Interviewer: The target is a DUF2642 domain-containing protein from Bacillaceae: MPIQYMVIEPYVYHTLRSIVGTEVVIETTRGSIRGNLKDVKPDHVVLVAGDSSFFIRTAEVIWVMPDN

The starting nanobody is: EVQLVESGGGLVQPGGSLTLSCAASGFTFSDNPMAWYRQAPGKKRELVAGIYLGGSTNYMDSVKGRFTISRDNAKNSVYLQMNSLRAEDTAVYYCATPRKGVILLYFDAAYMDLWGQGTLVTVSS

Predicted starting complex, target first:
């Protein structure tokens, strides 16, 4: 089966939720993106950069770095 | 001074058990997720098991039910209990931890910053 239903680890989920509203750098399978972490759901995150909202599946996210 | 040191490898018969240990020094162990990887000769290094700060674990499919990762923050150590060993488990086993300052969602070897030197496990009758 080529599709995997990946569930974000609960401790990691809580940690990401705790930094909602902050600037972050997100490393994805396709490269890095910087923006404001608007929301975190079990299957995706929402990142705002300028006037655009980006919905990134958690399966495509490698790591998140808080950006002071 | 920052290092990870694996131990506990050796020769074991199929169906046997081994416990690997990884001792950490020079960094705050309790702040880091930890993982075990293995590499057989001529093969790519692959994730065996990982343990997050909250204690949740992740295993590769072929070791589920046979291997158990655990950590002891008081001893700055992570362990891999390996049961029901098979010939295909023969490899050099490494412990690793990701770069400081990131929240890692998945254990990917490319983002592990510190590696031990490895301990050899040979499963042969």
């Amino acid at each position: 089966m080529p599709i995997q239903y990946m569930v974000i680890e609960p401790y990691v989920y809580h940690t990401l939720r705790s930094i909602v509203g902050t600037e972050v750098v997100i490393e994805t399978t396709r490269g890095s993106i910087r923006g404001n972490l608007k929301d975190v759901k079990p299957d995706h995150v929402v990142l705002v950069a300028g006037d655009s909202s980006f919905f990134i599946r958690t399966a495509e996210v490698i790591w998140v770095m808080p950006d002071n | 001074e920052v290092q990870l040191v694996e131990s506990g490898g050796g020769l074991v018969q199929p169906g046997g058990s081994l416990t690997l240990s990884c001792a950490a020094s020079g960094f705050t162990f309790s702040d880091n997720p930890m993982a075990w990887y293995r590499q057989a000769p001529g093969k790519k290094r692959e994730l065996v098991a990982g343990i997050y700060l909250g204690g949740s674990t992740n295993y590769m499919d072929s070791v589920k039910g046979r291997f158990t990762i655990s950590r002891d923050n008081a001893k700055n150590s992570v362990y891999l209990q390996m049961n029901s060993l098979r010939a295909e488990d023969t490899a050099v086993y490494y412990c690793a931890t990701p770069r400081k300052g990131v929240i890692l969602l998945y254990f990917d070897a490319a983002y592990m910053d510190l590696w031990g030197q490895g301990t050899l496990v040979t499963v042969s009758s």

Designer: Every structure and binding outcome here comes from computation rather than measurement.

Interviewer: Numbering sequentially along each chain, does the binder's L105->W in CDR3 bring a gain, a loss or no change?

Designer: A predicted loss. Leucine nestles against the target's I8, V12, L16 and V61 and pairs backbones with I62. Tryptophan yields no reliable pose, perhaps because it is too large for this hydrophobic patch.

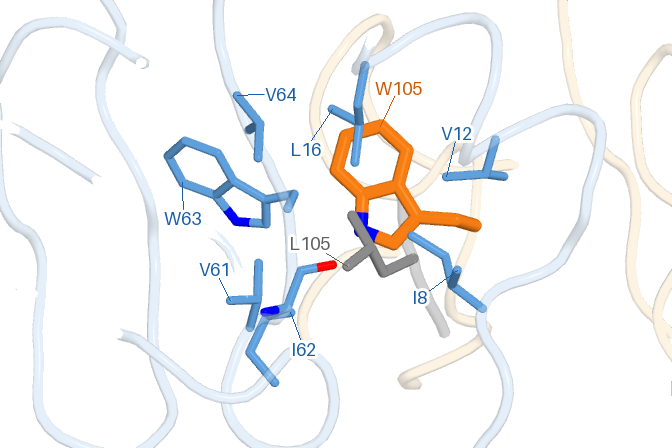
L105->W laid onto the earlier pose, with the old side chain gray, the new one orange and target residues, including I8, V12, L16 and V61, blue. In every panel, a dashed line is a polar contact in that particular model; the discussion ignores those that don't recur across predictions.

Interviewer: Does binding survive Y106->R, next along the loop?

Designer: Yes, and it is predicted to improve. Tyrosine touches the target's M6, T58 and A59 and hydrogen-bonds to T58's backbone. Arginine bonds to A59's backbone and lies against V61 and I62, a site that may suit its flexible stem and hydrogen-donating tip. This becomes the working design.

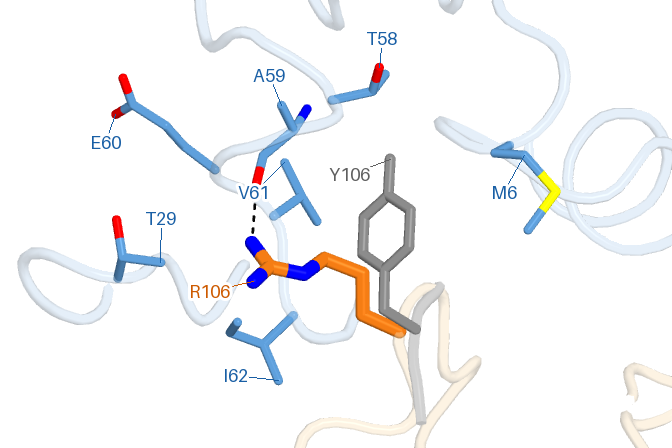
Y106->R with target residues M6, T58, A59, V61 and I62.

Interviewer: Does L104->Y in CDR3 leave binding unchanged?

Designer: No, predicted binding goes down. Leucine only grazes the target's V12, I62 and W63, and the tyrosine variant cannot be placed with confidence, so the cause is unclear.

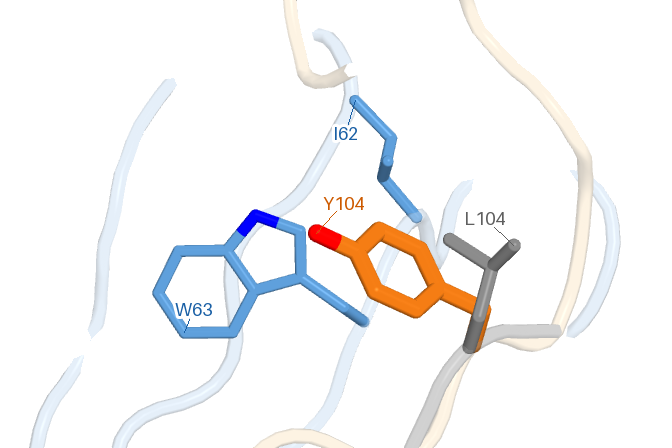
L104->Y with target residues I62 and W63.

Interviewer: Is binding better after Y111->V, later in CDR3?

Designer: Not better; it is modelled as about the same. Tyrosine contacts the target's E27 and I62, valine I62 and W63. The ring seems dispensable, though the working design keeps it.

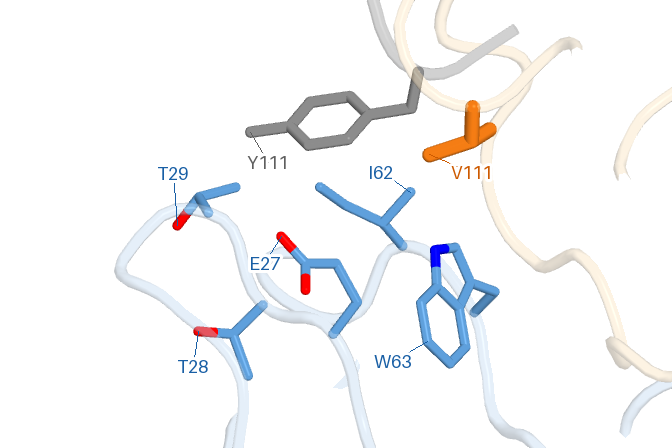
Y111->V with target residues E27, I62 and W63.

Interviewer: With I103->F in CDR3, would the binder hold on more firmly?

Designer: No, less firmly, by prediction. Isoleucine rests on the target's helical T15 and L16 and shares a backbone hydrogen bond with V64. Phenylalanine gives no dependable pose; its ring may fit poorly between helix and strand.

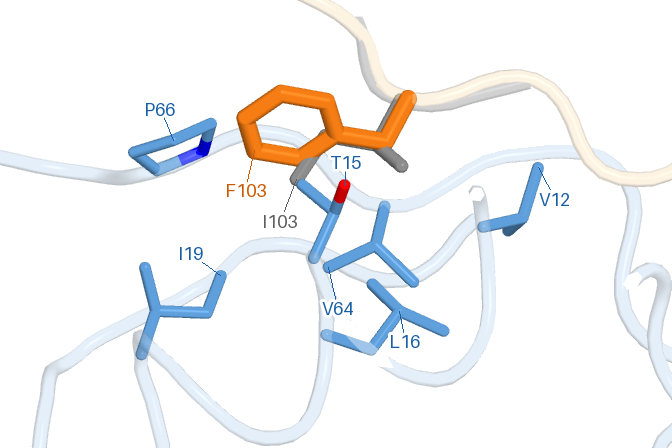
I103->F with target residues T15, L16 and V64.

Interviewer: Does L105->I lose or gain affinity relative to the working design?

Designer: It loses predicted affinity. Isoleucine keeps the backbone bond to the target's I62 and adds packing against I62 and W63, but gives up I8. Branching nearer the backbone probably fills this patch less well.

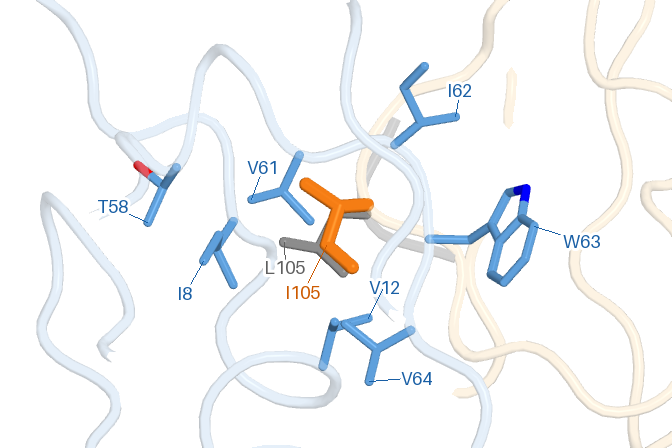
L105->I with target residues I8, V12, I62 and W63.

Interviewer: Gain, loss or no change from N58->I in CDR2?

Designer: A computed gain, and it is carried forward. Neither residue holds a steady target contact in this comparison, but the binder's L104 now settles against the target's I62 and W63. The benefit may be indirect.

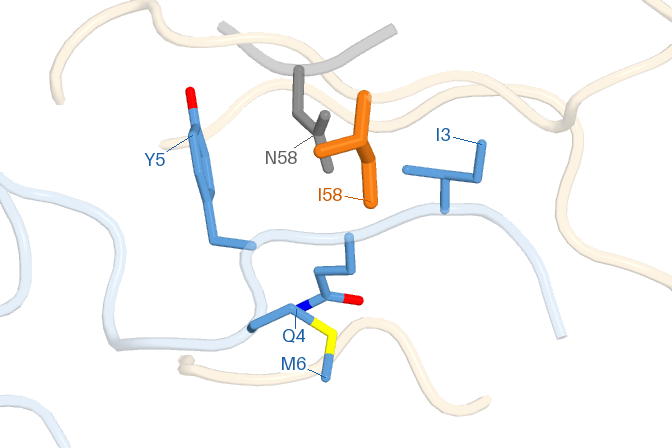
N58->I with target residues I3, Q4, Y5 and M6.

Interviewer: Does binding come through V102->W in CDR3 intact?

Designer: No, it is predicted to weaken sharply. Both residues lie on the target's W63 and M65. The binder's I103 gains packing with target V64, and Y111 a hydrogen bond to target E27, but L104 loses W63. The bulky ring may displace the loop.

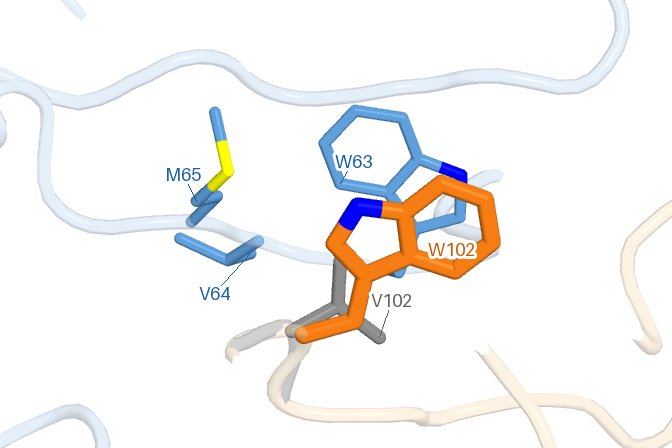
V102->W with target residues W63, V64 and M65.

Interviewer: Does K100->P in CDR3 leave binding as it is?

Designer: No, modelled binding goes up, and proline joins the working design. Neither residue touches the target consistently, so contacts don't explain it. Proline restricts the backbone and might steady the loop's bound shape.

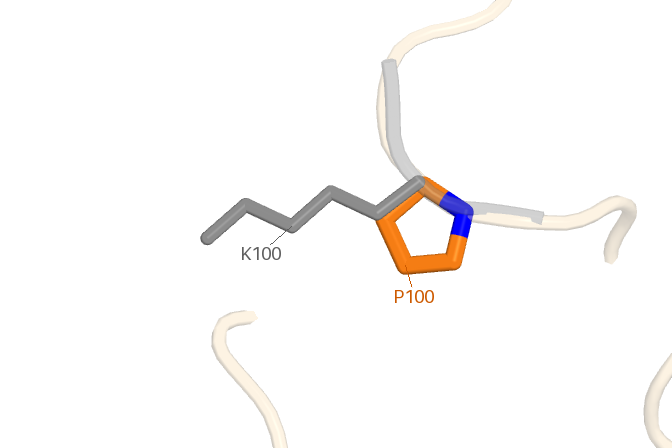
K100->P, with no target residue near enough to draw.

Interviewer: Is binding better after D108->V in the same loop, or not?

Designer: Better, yes, in the prediction, so valine stays. Both residues merely brush the target's I62, but the binder's R106 gains hydrogen bonds to the backbones of target Y5 and T58. Removing a nearby negative charge may free the arginine to reach them.

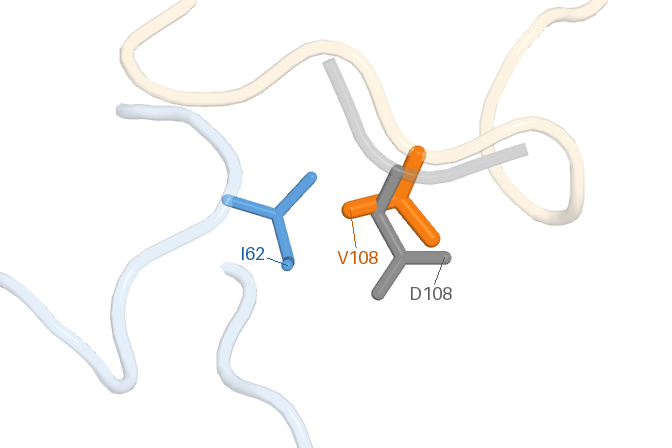
D108->V with target residue I62.

Interviewer: Would I103->F give a firmer hold on this updated working design?

Designer: No, the expected hold is weaker. Phenylalanine keeps isoleucine's contacts and also reaches the target's I19 and P66, but the binder's R106 loses its bonds to Y5 and T58. Accommodating the ring seems to carry a cost further along the loop.

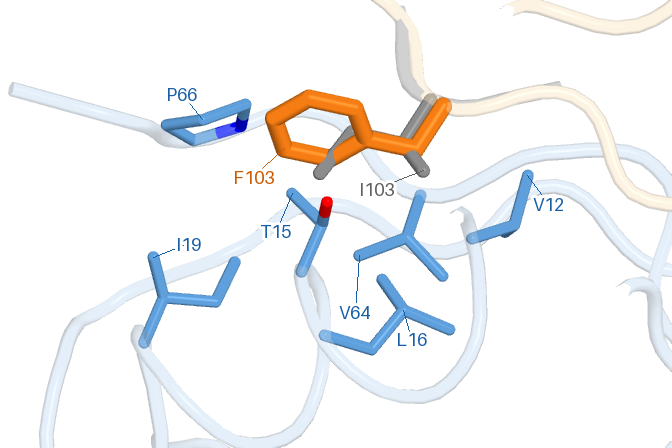
I103->F with target residues T15, L16, I19 and P66.

Interviewer: Does the Y52->R variant, in CDR2, gain or lose affinity?

Designer: It loses a great deal of predicted affinity. Tyrosine lies against the target's E9 and V12. Arginine keeps only V12, despite a charge complementary to E9, and the binder's R106 loses its Y5 and T58 bonds. A flat ring apparently serves better here than a positive charge.

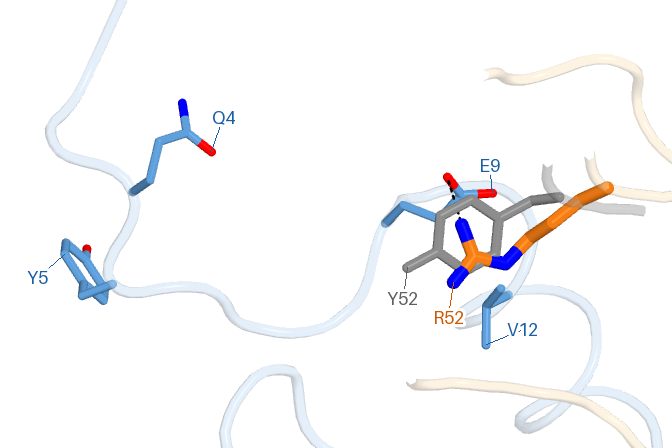
Y52->R with target residues Y5, E9 and V12.

Interviewer: And S56->H in CDR2: gain, loss or no change?

Designer: A modelled loss. Serine hydrogen-bonds to the target's E9, whereas histidine only touches it, and the binder's R106 lets go of target Y5. The small hydroxyl is probably better placed to meet the carboxylate.

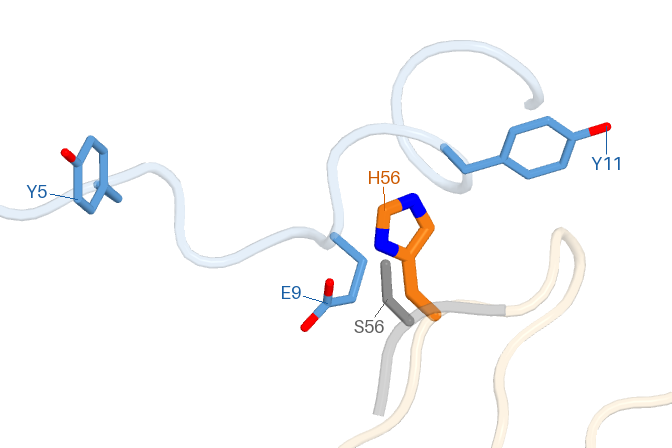
S56->H with target residues Y5, E9 and Y11.

Interviewer: Does binding survive V102->Q intact?

Designer: Yes, essentially intact by prediction. Glutamine still covers the target's W63 and M65, although the binder's R99, L104 and R106 lose contacts with M65, W63 and T58 respectively. The position seems to tolerate polarity better than tryptophan's bulk. Valine stays.

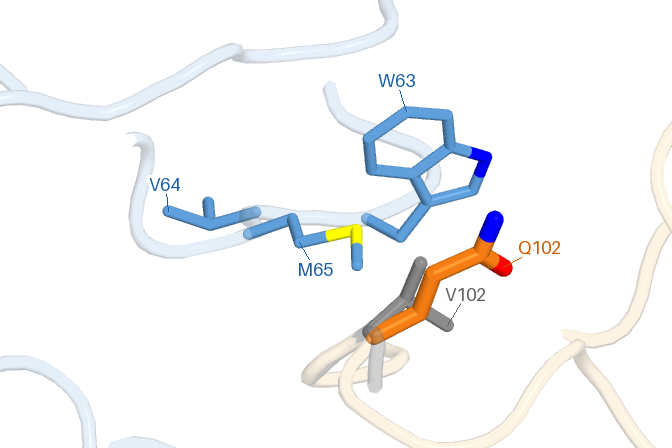
V102->Q with target residues W63, V64 and M65.

Interviewer: Does I58->L leave binding unchanged?

Designer: Yes, computed binding is about the same. Isoleucine by now leans on the target's Q4, while leucine only skims it, suggesting that this contact matters little. The working design retains isoleucine.

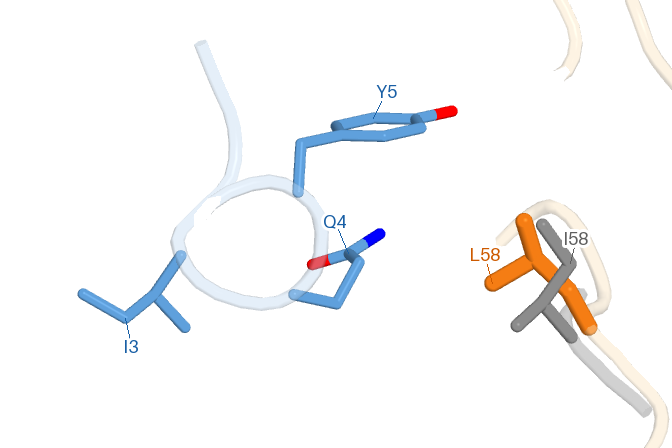
I58->L with target residues I3, Q4 and Y5.

Interviewer: Is binding better with L105->I on the current working design?

Designer: No, it is predicted to be worse. Isoleucine again trades the target's I8 for packing with I62 and W63, and the binder's R99 loses target M65. The repeat suggests that leucine's shape matters beyond its hydrophobicity.

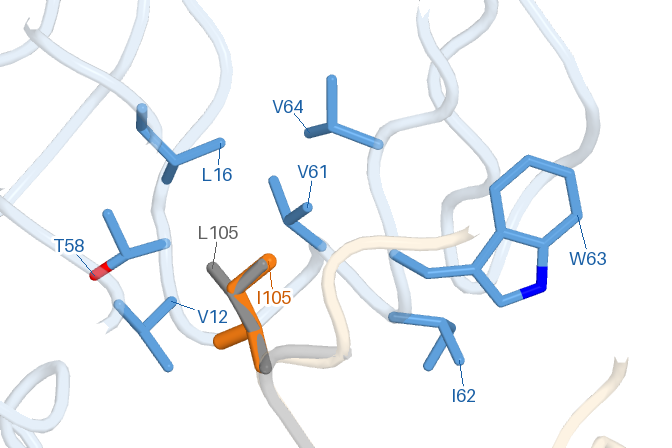
L105->I with target residues V12, L16, I62 and W63.

Interviewer: Would the binder grip more firmly with I103->M?

Designer: No, far less firmly in the model. Methionine keeps isoleucine's contacts and adds packing with the target's I19, V64 and P66, while the binder's R106 loses its Y5 bond. As with phenylalanine, longer reach doesn't help; compact, branched isoleucine may better support the backbone pairing.

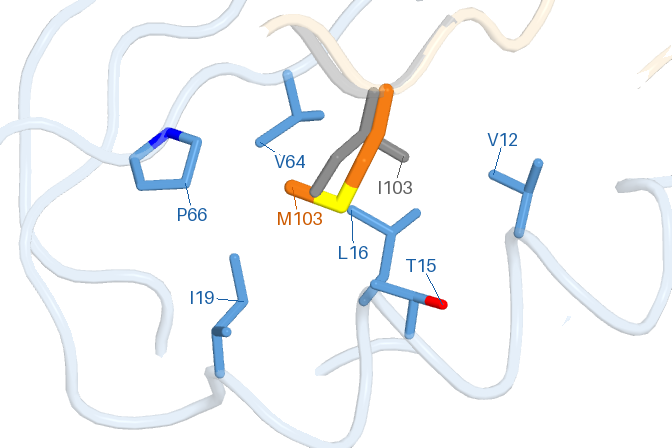
I103->M with target residues T15, L16, I19, V64 and P66.

Interviewer: Does G101->V in CDR3 lose or gain affinity?

Designer: Predicted affinity falls steeply. Glycine lightly touches the target's V64, M65 and P66, valine just the latter two. The binder's R106 gains packing with target I62 but loses Y5, and R99 loses M65. The loop may need a bend that glycine makes easily and valine resists.

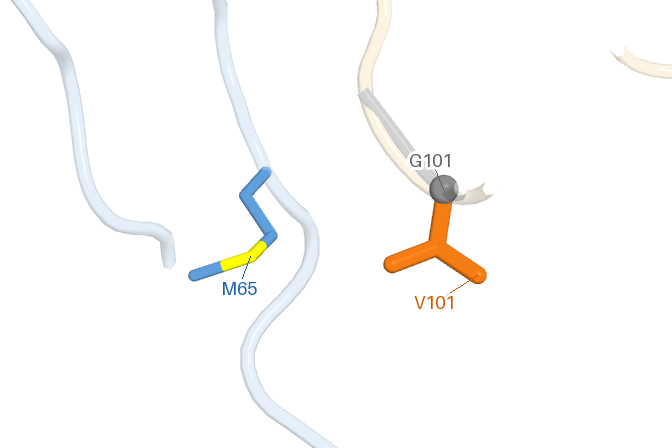
G101->V with target residue M65.

Interviewer: Which design ranks best overall?

Designer: The one combining N58->I, K100->P, Y106->R and D108->V, predicted to bind far better than the start, with a confidently modelled interface: EVQLVESGGGLVQPGGSLTLSCAASGFTFSDNPMAWYRQAPGKKRELVAGIYLGGSTIYMDSVKGRFTISRDNAKNSVYLQMNSLRAEDTAVYYCATPRPGVILLRFVAAYMDLWGQGTLVTVSS

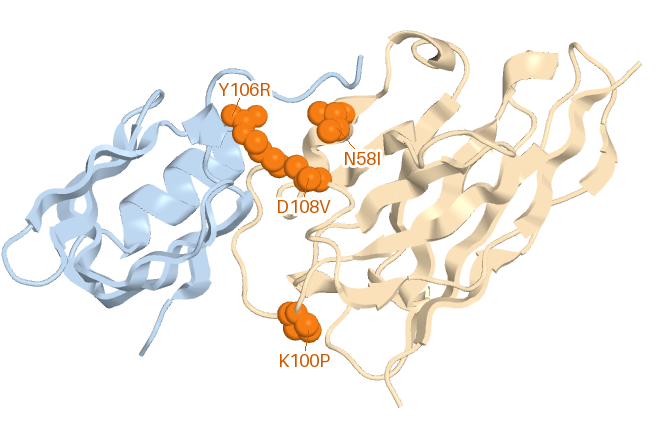
The final complex, with the target pale blue, the binder pale orange and side chains that differ from the start as orange spheres.

Interviewer: What does this target want from a binder?

Designer: The predictions favor a CDR3 that pairs its backbone with the target's strand at I62 and V64, while isoleucine at binder position 103 and leucine at 105 meet the helix around L16. They favor arginine at 106 for bonding to the target's backbone, and tyrosine at 52 and serine at 56 for engaging target E9. Proline at 100, valine at 108 and isoleucine or leucine at 58 seem to help mostly indirectly.

There is room for valine at 111 or glutamine at 102. The predictions argue against large rings at 102 through 105, methionine at 103, isoleucine at 105, valine in place of G101, arginine at 52 and histidine at 56. Side-chain fit and loop shape appear to count for more than touching additional target residues.